# Side-chain swaps in a minibinder for an IS110-like transposase domain

The target, a Flavobacteriaceae protein containing an IS110-like transposase N-terminal domain: MKIMETIGIDVSKVTLDVCIHSNQELATFENSNKGFAQLLKWGYRSSPHPKEHIFIAFEHTGLYSERLSEYLSERDIPHAMISGLEIKRSLGIARGKDDRIDASKIALYA

The starting 90-residue binder: SMSEEELRKSLEELIGEILEEAKKEDEEEIRKLIEEFLEVMDKNGLEDYVEFFRDLLSSLVAAKPKSEQAVELMKEFMMSIVDSVLKQAQ

Modelled complex:
Amino acid sequence: MKIMETIGIDVSKVTLDVCIHSNQELATFENSNKGFAQLLKWGYRSSPHPKEHIFIAFEHTGLYSERLSEYLSERDIPHAMISGLEIKRSLGIARGKDDRIDASKIALYA
Amino acid sequence: SMSEEELRKSLEELIGEILEEAKKEDEEEIRKLIEEFLEVMDKNGLEDYVEFFRDLLSSLVAAKPKSEQAVELMKEFMMSIVDSVLKQAQ
Repeated sequence: MKIMETIGIDVSKVTLDVCIHSNQELATFENSNKGFAQLLKWGYRSSPHPKEHIFIAFEHTGLYSERLSEYLSERDIPHAMISGLEIKRSLGIARGKDDRIDASKIALYA
Repeated sequence: SMSEEELRKSLEELIGEILEEAKKEDEEEIRKLIEEFLEVMDKNGLEDYVEFFRDLLSSLVAAKPKSEQAVELMKEFMMSIVDSVLKQAQ
């Protein structure tokens, strides 16, 4: 099975900023169960790729991202939480360039 | 004295095993396999990436994949990162 689309999410306390890698479509949703459902509906509709080839990636921001991860896990939706601090340390050790991570960059790395 | 290709294959096999055990929720086996993965990295010149992969692998296990489809996509994601790391480490 091959990843053909990555949806990147920048998770904040109140909002989710979402980017679809293939077409750079952007949207913002509430960081809540209602917002999670709207995000999935929008993301699967907006991507030209079928759901079976879509991977979701977002920064691990503690409690704010764990709710999203739990919601996705309950639905068996493949995803990864990526630590922004650990990415920064790895880039620094491996001669890192830019310390900022946003939804579009997260979507690119998948 | 692993070649890069042998190292890649070893890491890929371990990721597959970790994700299959994550489906079973066998916490003890998962922990053993993660430590084995990290030891392979440490012994093959990738020690600077050990903590990054520890966190990443733990995160993938916490995502609790249930189907072969989810496992395959998560494995492909991990291998894209492994390939990036191998390219940078040369």

The binder engages through its third and fourth helices and the loop between them. The site spans the target's N-terminus, strand residues including F55, A80 and M81, the loop holding D76 and P78, and the helices bearing S73 and S90.

All structures and binding effects here are computed, not measured. Each candidate is built on, and compared with, the best design so far, the incumbent.

## A63→E/L73→Q

The predicted verdict on A63→E/L73→Q is a severe setback. In the incumbent, binder A63 rests against target H79, and binder L73 against target M1, I3 and P78. Polar replacements may suit these contacts poorly, but the candidate yields no reliable pose to inspect.

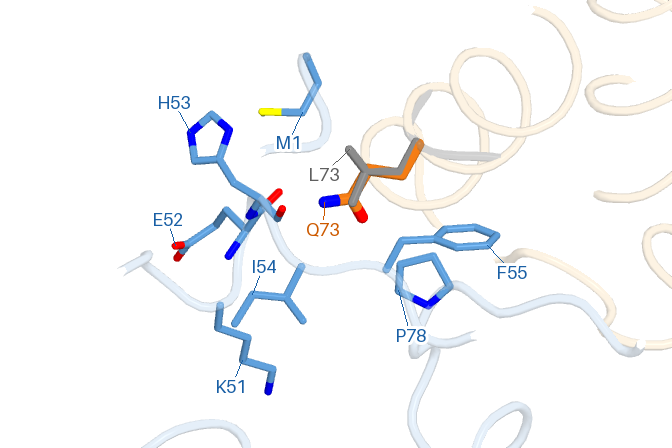
L73→Q, overlaid on the earlier pose near target M1, F55 and P78, with the old side chain gray, the new orange and target residues blue. These views use one predicted model apiece and draw its polar contacts as dashes; the description keeps to bonds found in a majority of the models.

## A70→V

With A70→V, the modelled interaction gains strength. Alanine in the binder's fourth helix only grazes target D76 and P78; valine sits against both, probably filling spare room. The swap is carried forward.

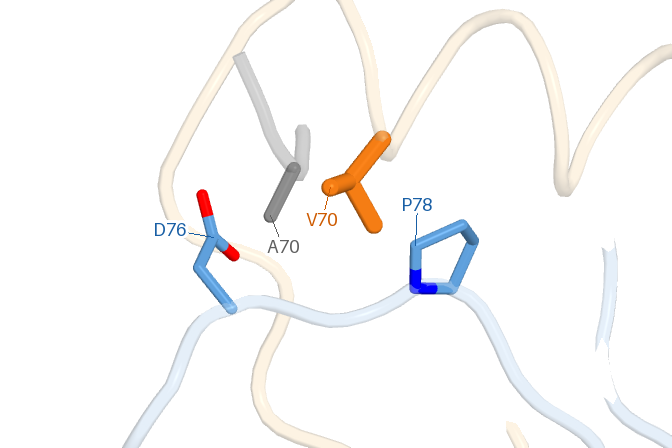
A70→V beside target D76 and P78.

## D55→F/Q88→M

D55→F/Q88→M renders the binder less sticky in the prediction. The new phenylalanine reaches target H60, I82 and S83, and the methionine meets target L91, where the old residues made little contact. These additions do not explain the decline, and the incumbent stays.

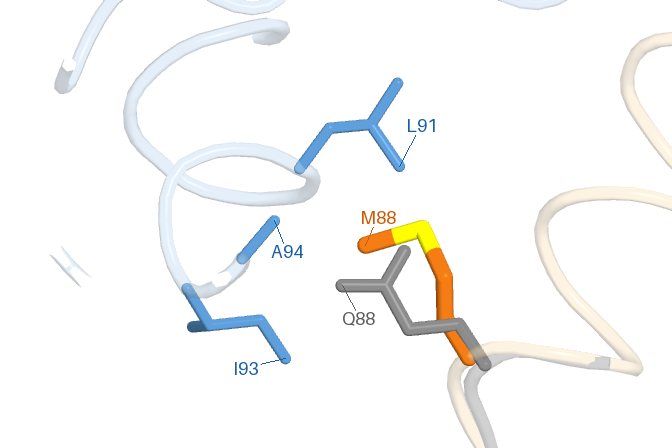
Q88→M near target L91, I93 and A94, with the old binder overlaid on the new pose.

## E76→M/F77→V

Introducing E76→M/F77→V badly compromises computed affinity, and no dependable pose emerges. In the incumbent's fourth helix, E76 hydrogen-bonds to the backbone of target I3, while F77 covers target F55, A80 and I82. Methionine is a poor acceptor and valine has less reach, so either swap could be responsible.

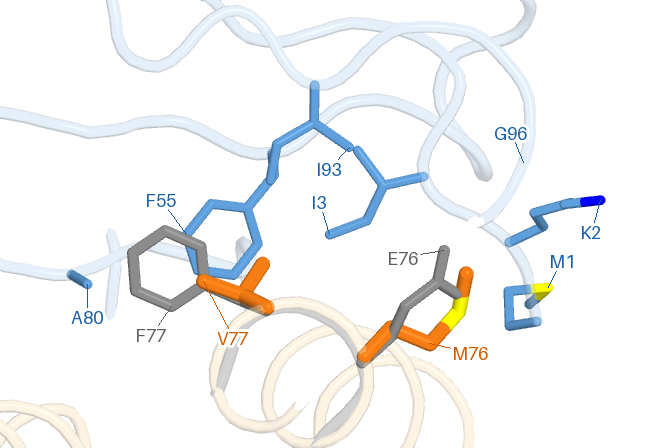
E76→M/F77→V, overlaid on the earlier pose near target K2, I3, F55 and A80.

## D55→S/Q69→H

The D55→S/Q69→H candidate is predicted to bind more tightly. Binder residue 69 moves from target M1 to target E52, lying against it and hydrogen-bonding to its backbone. Serine, like the aspartate before it, only brushes target S83, but it removes a negative charge that began near target E86. Either effect could help, and both swaps are kept.

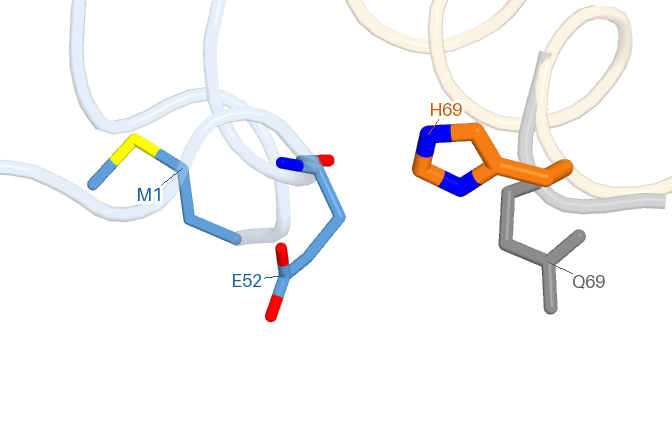
Q69→H beside target M1 and E52.

## E76→G/F77→L

E76→G/F77→L is predicted to reduce affinity sharply. Glycine abandons the glutamate's hydrogen bonds to the backbone of target K2 and I3, and is also a poor helix former. Leucine touches target I3 and F55 but misses A80, I82 and A110, which phenylalanine reaches. Both losses plausibly matter.

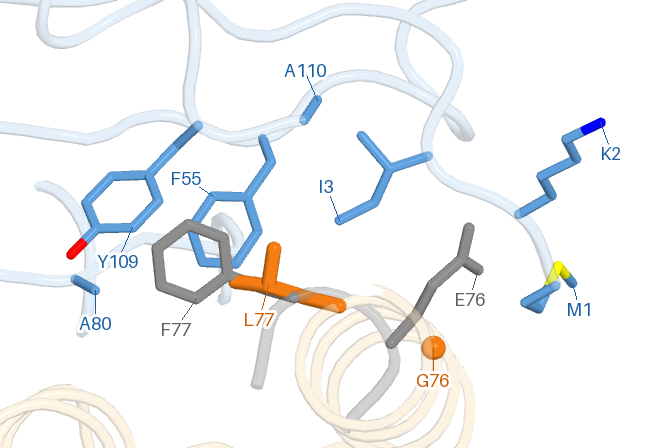
E76→G/F77→L near target K2, I3, F55 and A110.

## Y49→F/S80→R

For Y49→F/S80→R, the computed result is an improvement. Binder S80 has no lasting contact, whereas arginine is long enough to lie along target I3 and A110 and donate a hydrogen bond to the I3 backbone. Binder residue 49 loses its faint touch on target S90 and L91. Arginine seems the likelier contributor, though it is not tested alone. The pair joins the incumbent.

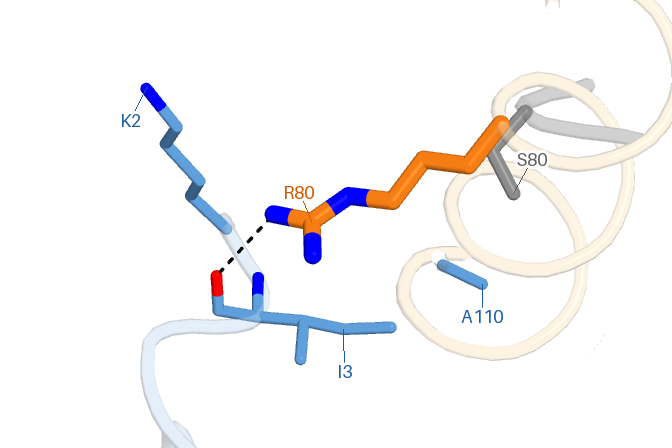
S80→R beside target K2, I3 and A110.

## E51→G/S59→N/V70→T

E51→G/S59→N/V70→T strengthens the predicted interaction. In the binder's third helix, asparagine keeps serine's hydrogen bond to the target M81 backbone, and its amide also bonds to target H60 and S83. Threonine, similar in shape to valine, stays against target P78 while adding hydrogen bonds to target D76. Binder residue 51 stays clear of the target. The added polar contacts may explain the gain, and all three swaps are retained.

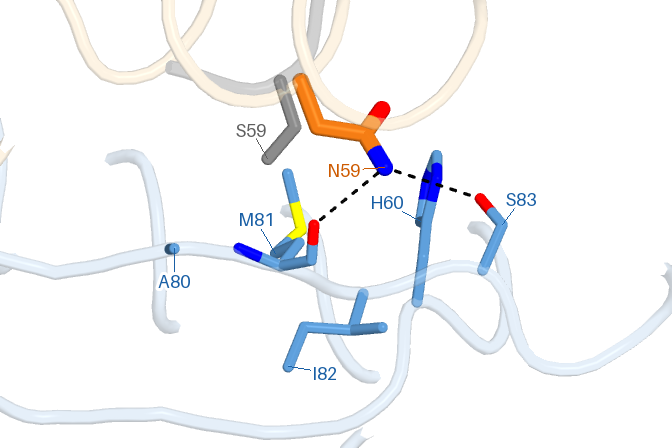
S59→N among target H60, M81 and S83.

## F49→M/E76→L/Q88→V

F49→M/E76→L/Q88→V leaves the modelled binder far less sticky. Methionine preserves the contact with target S90 and L91 that binder F49 makes in the current incumbent, and binder Q88 has only a marginal contact to lose. Leucine, however, cannot hydrogen-bond to the target I3 backbone, making it the leading suspect. Binder N59 also lets go of target H60 and S83.

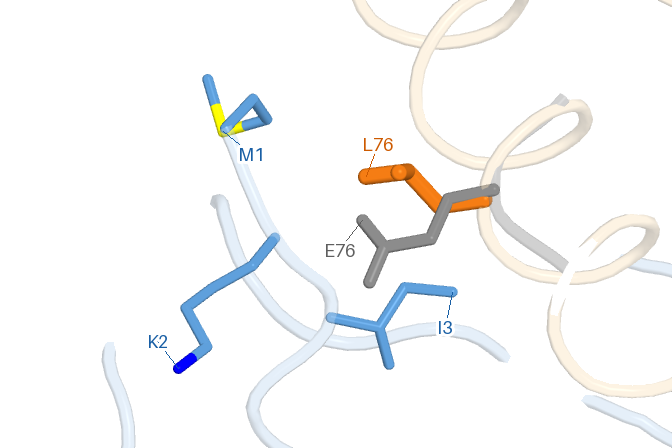
E76→L beside target M1, K2 and I3.

## F52→L

Predicted affinity is conserved with F52→L. In the binder's third helix, phenylalanine lies on target I87 and L91; leucine settles on target E86, I87 and S90. This helical surface apparently accepts a smaller hydrophobe. With no gain, the incumbent stands.

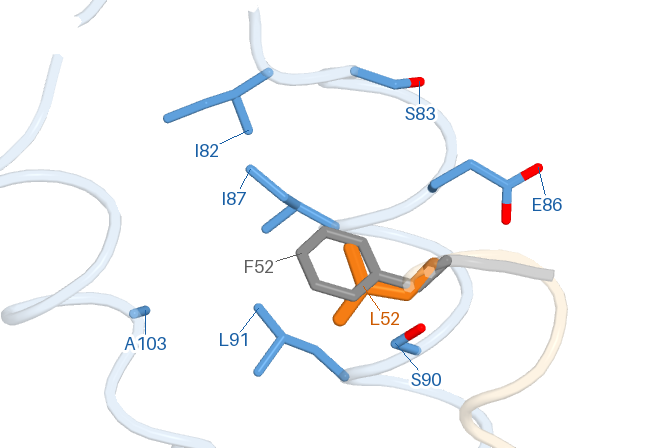
F52→L near target E86, I87, S90 and L91.

## F52→W/A62→N

The F52→W/A62→N candidate is expected to bind about as tightly as the incumbent. Tryptophan leaves target I87 and L91 and only skims I82 and S83, suggesting that the earlier packing is dispensable. Binder residue 62 remains at the fringe of target S73. Neither swap is adopted.

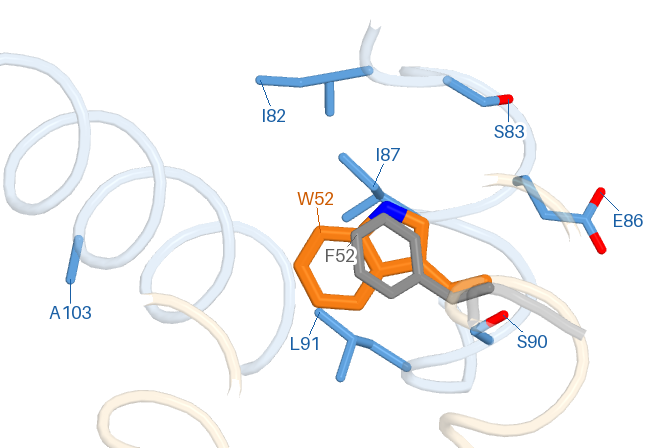
F52→W near target I82, S83, I87 and L91.

## L73→Q

Alone, L73→Q is predicted to reduce affinity greatly. Binder L73 nestles among target K2, I3, F55 and P78. Glutamine keeps most of this contact and even hydrogen-bonds to the target E52 backbone, but burying an amide in a largely nonpolar patch probably costs more than that bond repays. This swap could by itself account for the A63→E/L73→Q result.

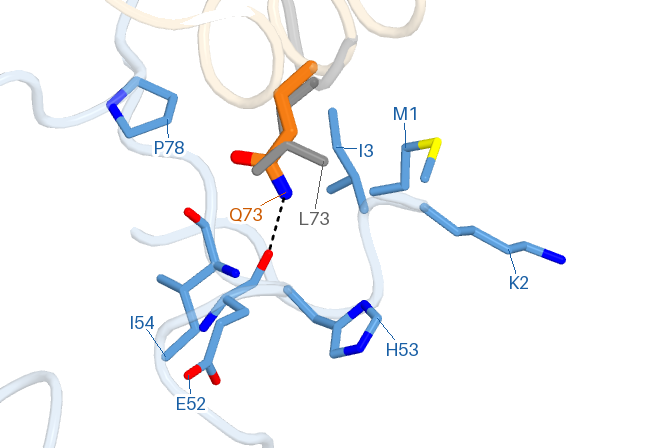
L73→Q among target I3, E52 and P78.

## E20→Q/D48→N

The forecast for E20→Q/D48→N is a major setback. Binder E20, in the first helix, makes no stable contact, and binder D48 scarcely meets target S90. Yet the pose shifts, separating binder F52 from target I87 and binder N59 from target H60. Both swaps remove negative charge, but their own contacts leave the result unexplained.

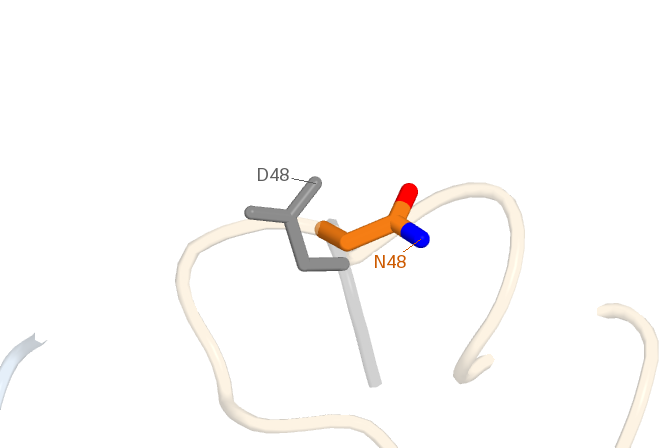
D48→N, with the old binder overlaid on the new pose and no target residue close enough to draw.

## E21→N/R31→K/E72→D

With E21→N/R31→K/E72→D, the computed interaction keeps its strength. None of these binder positions holds the target before or after, and all remain polar, which fits the neutral result. The incumbent is unchanged.

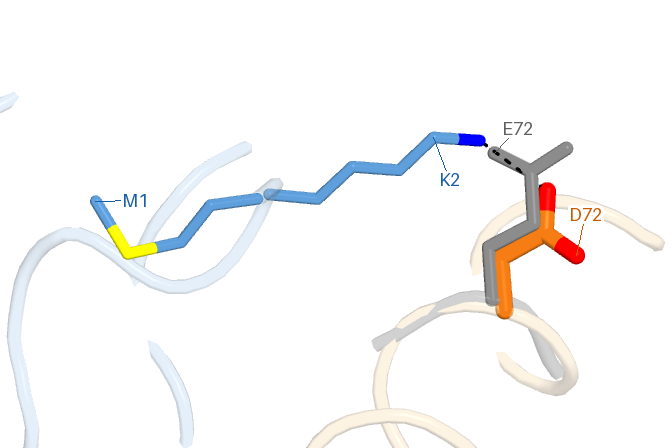
E72→D near target M1 and K2.

## F52→L/M74→N

F52→L/M74→N makes the binder less sticky in the model. Leucine again meets target E86, I87 and S90. Binder M74 presses on target F55, whereas the shorter, polar asparagine hardly reaches it. Since F52→L alone is neutral, the decline points to M74→N, probably through lost hydrophobic contact.

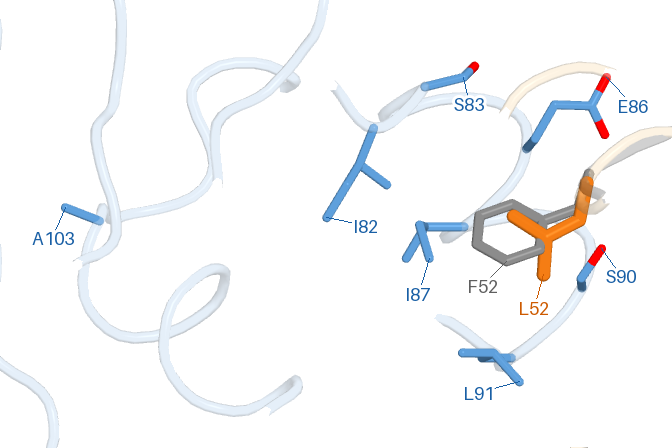
F52→L beside target E86, I87 and S90.

## F49→Y

Restoring tyrosine with F49→Y leaves predicted affinity about the same, although binder residue 49 loses its hold on target S90 and L91. That contact seems optional, which supports arginine as the source of the earlier Y49→F/S80→R gain. The incumbent keeps phenylalanine.

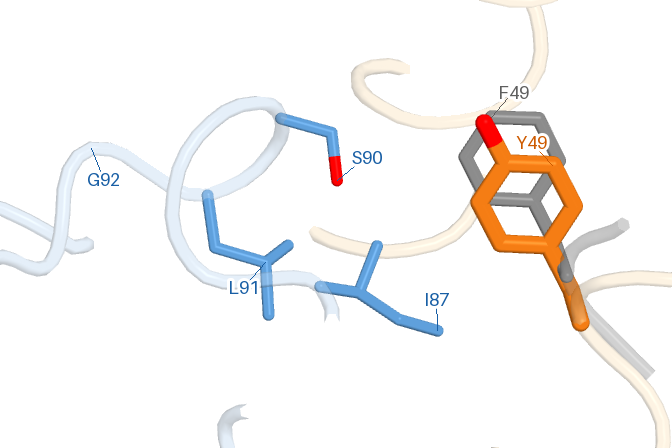
F49→Y near target I87, S90 and L91.

## The resulting design

The best design carries Y49→F/E51→G/D55→S/S59→N/Q69→H/A70→T/S80→R. It is predicted to bind far better than the start, through a confidently modelled interface.

Its sequence: SMSEEELRKSLEELIGEILEEAKKEDEEEIRKLIEEFLEVMDKNGLEDFVGFFRSLLSNLVAAKPKSEHTVELMKEFMMRIVDSVLKQAQ

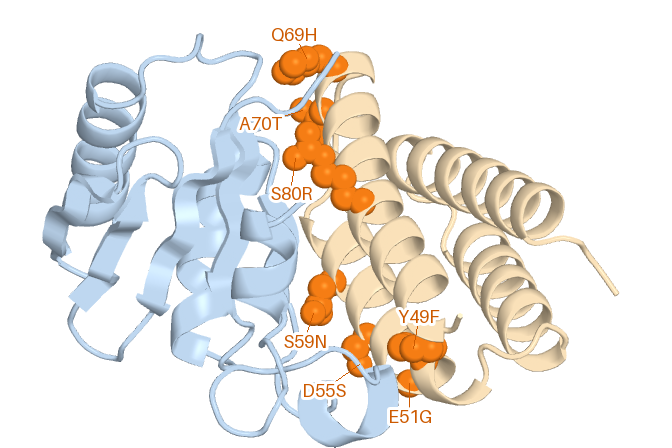
The final complex, with the target pale blue, the binder pale orange and side chains that differ from the start as orange spheres.

## What this target wants

The predictions favor a hydrophobic center on the binder's fourth helix, with L73, M74 and F77 gathered around target F55. The evidence is most direct for L73 and indirect for M74; F77 is only ever changed together with E76.

Around that center, they favor side chains able to hydrogen-bond: binder E76 and R80 to the target I3 backbone, H69 to the target E52 backbone, T70 to target D76, and N59 to target H60, M81 and S83. These preferences come from combined swaps, so individual contributions remain uncertain, although valine alone shows that binder position 70 benefits from more bulk than alanine. Binder positions 49 and 52 tolerate other hydrophobic or aromatic residues.

The predictions argue against polar amides at binder positions 73 and 74, replacing E76 with a nonpolar residue, shrinking F77, and neutralizing E20 and D48 together. Extra hydrophobic contact, as in D55→F/Q88→M, is no guarantee of better predicted binding.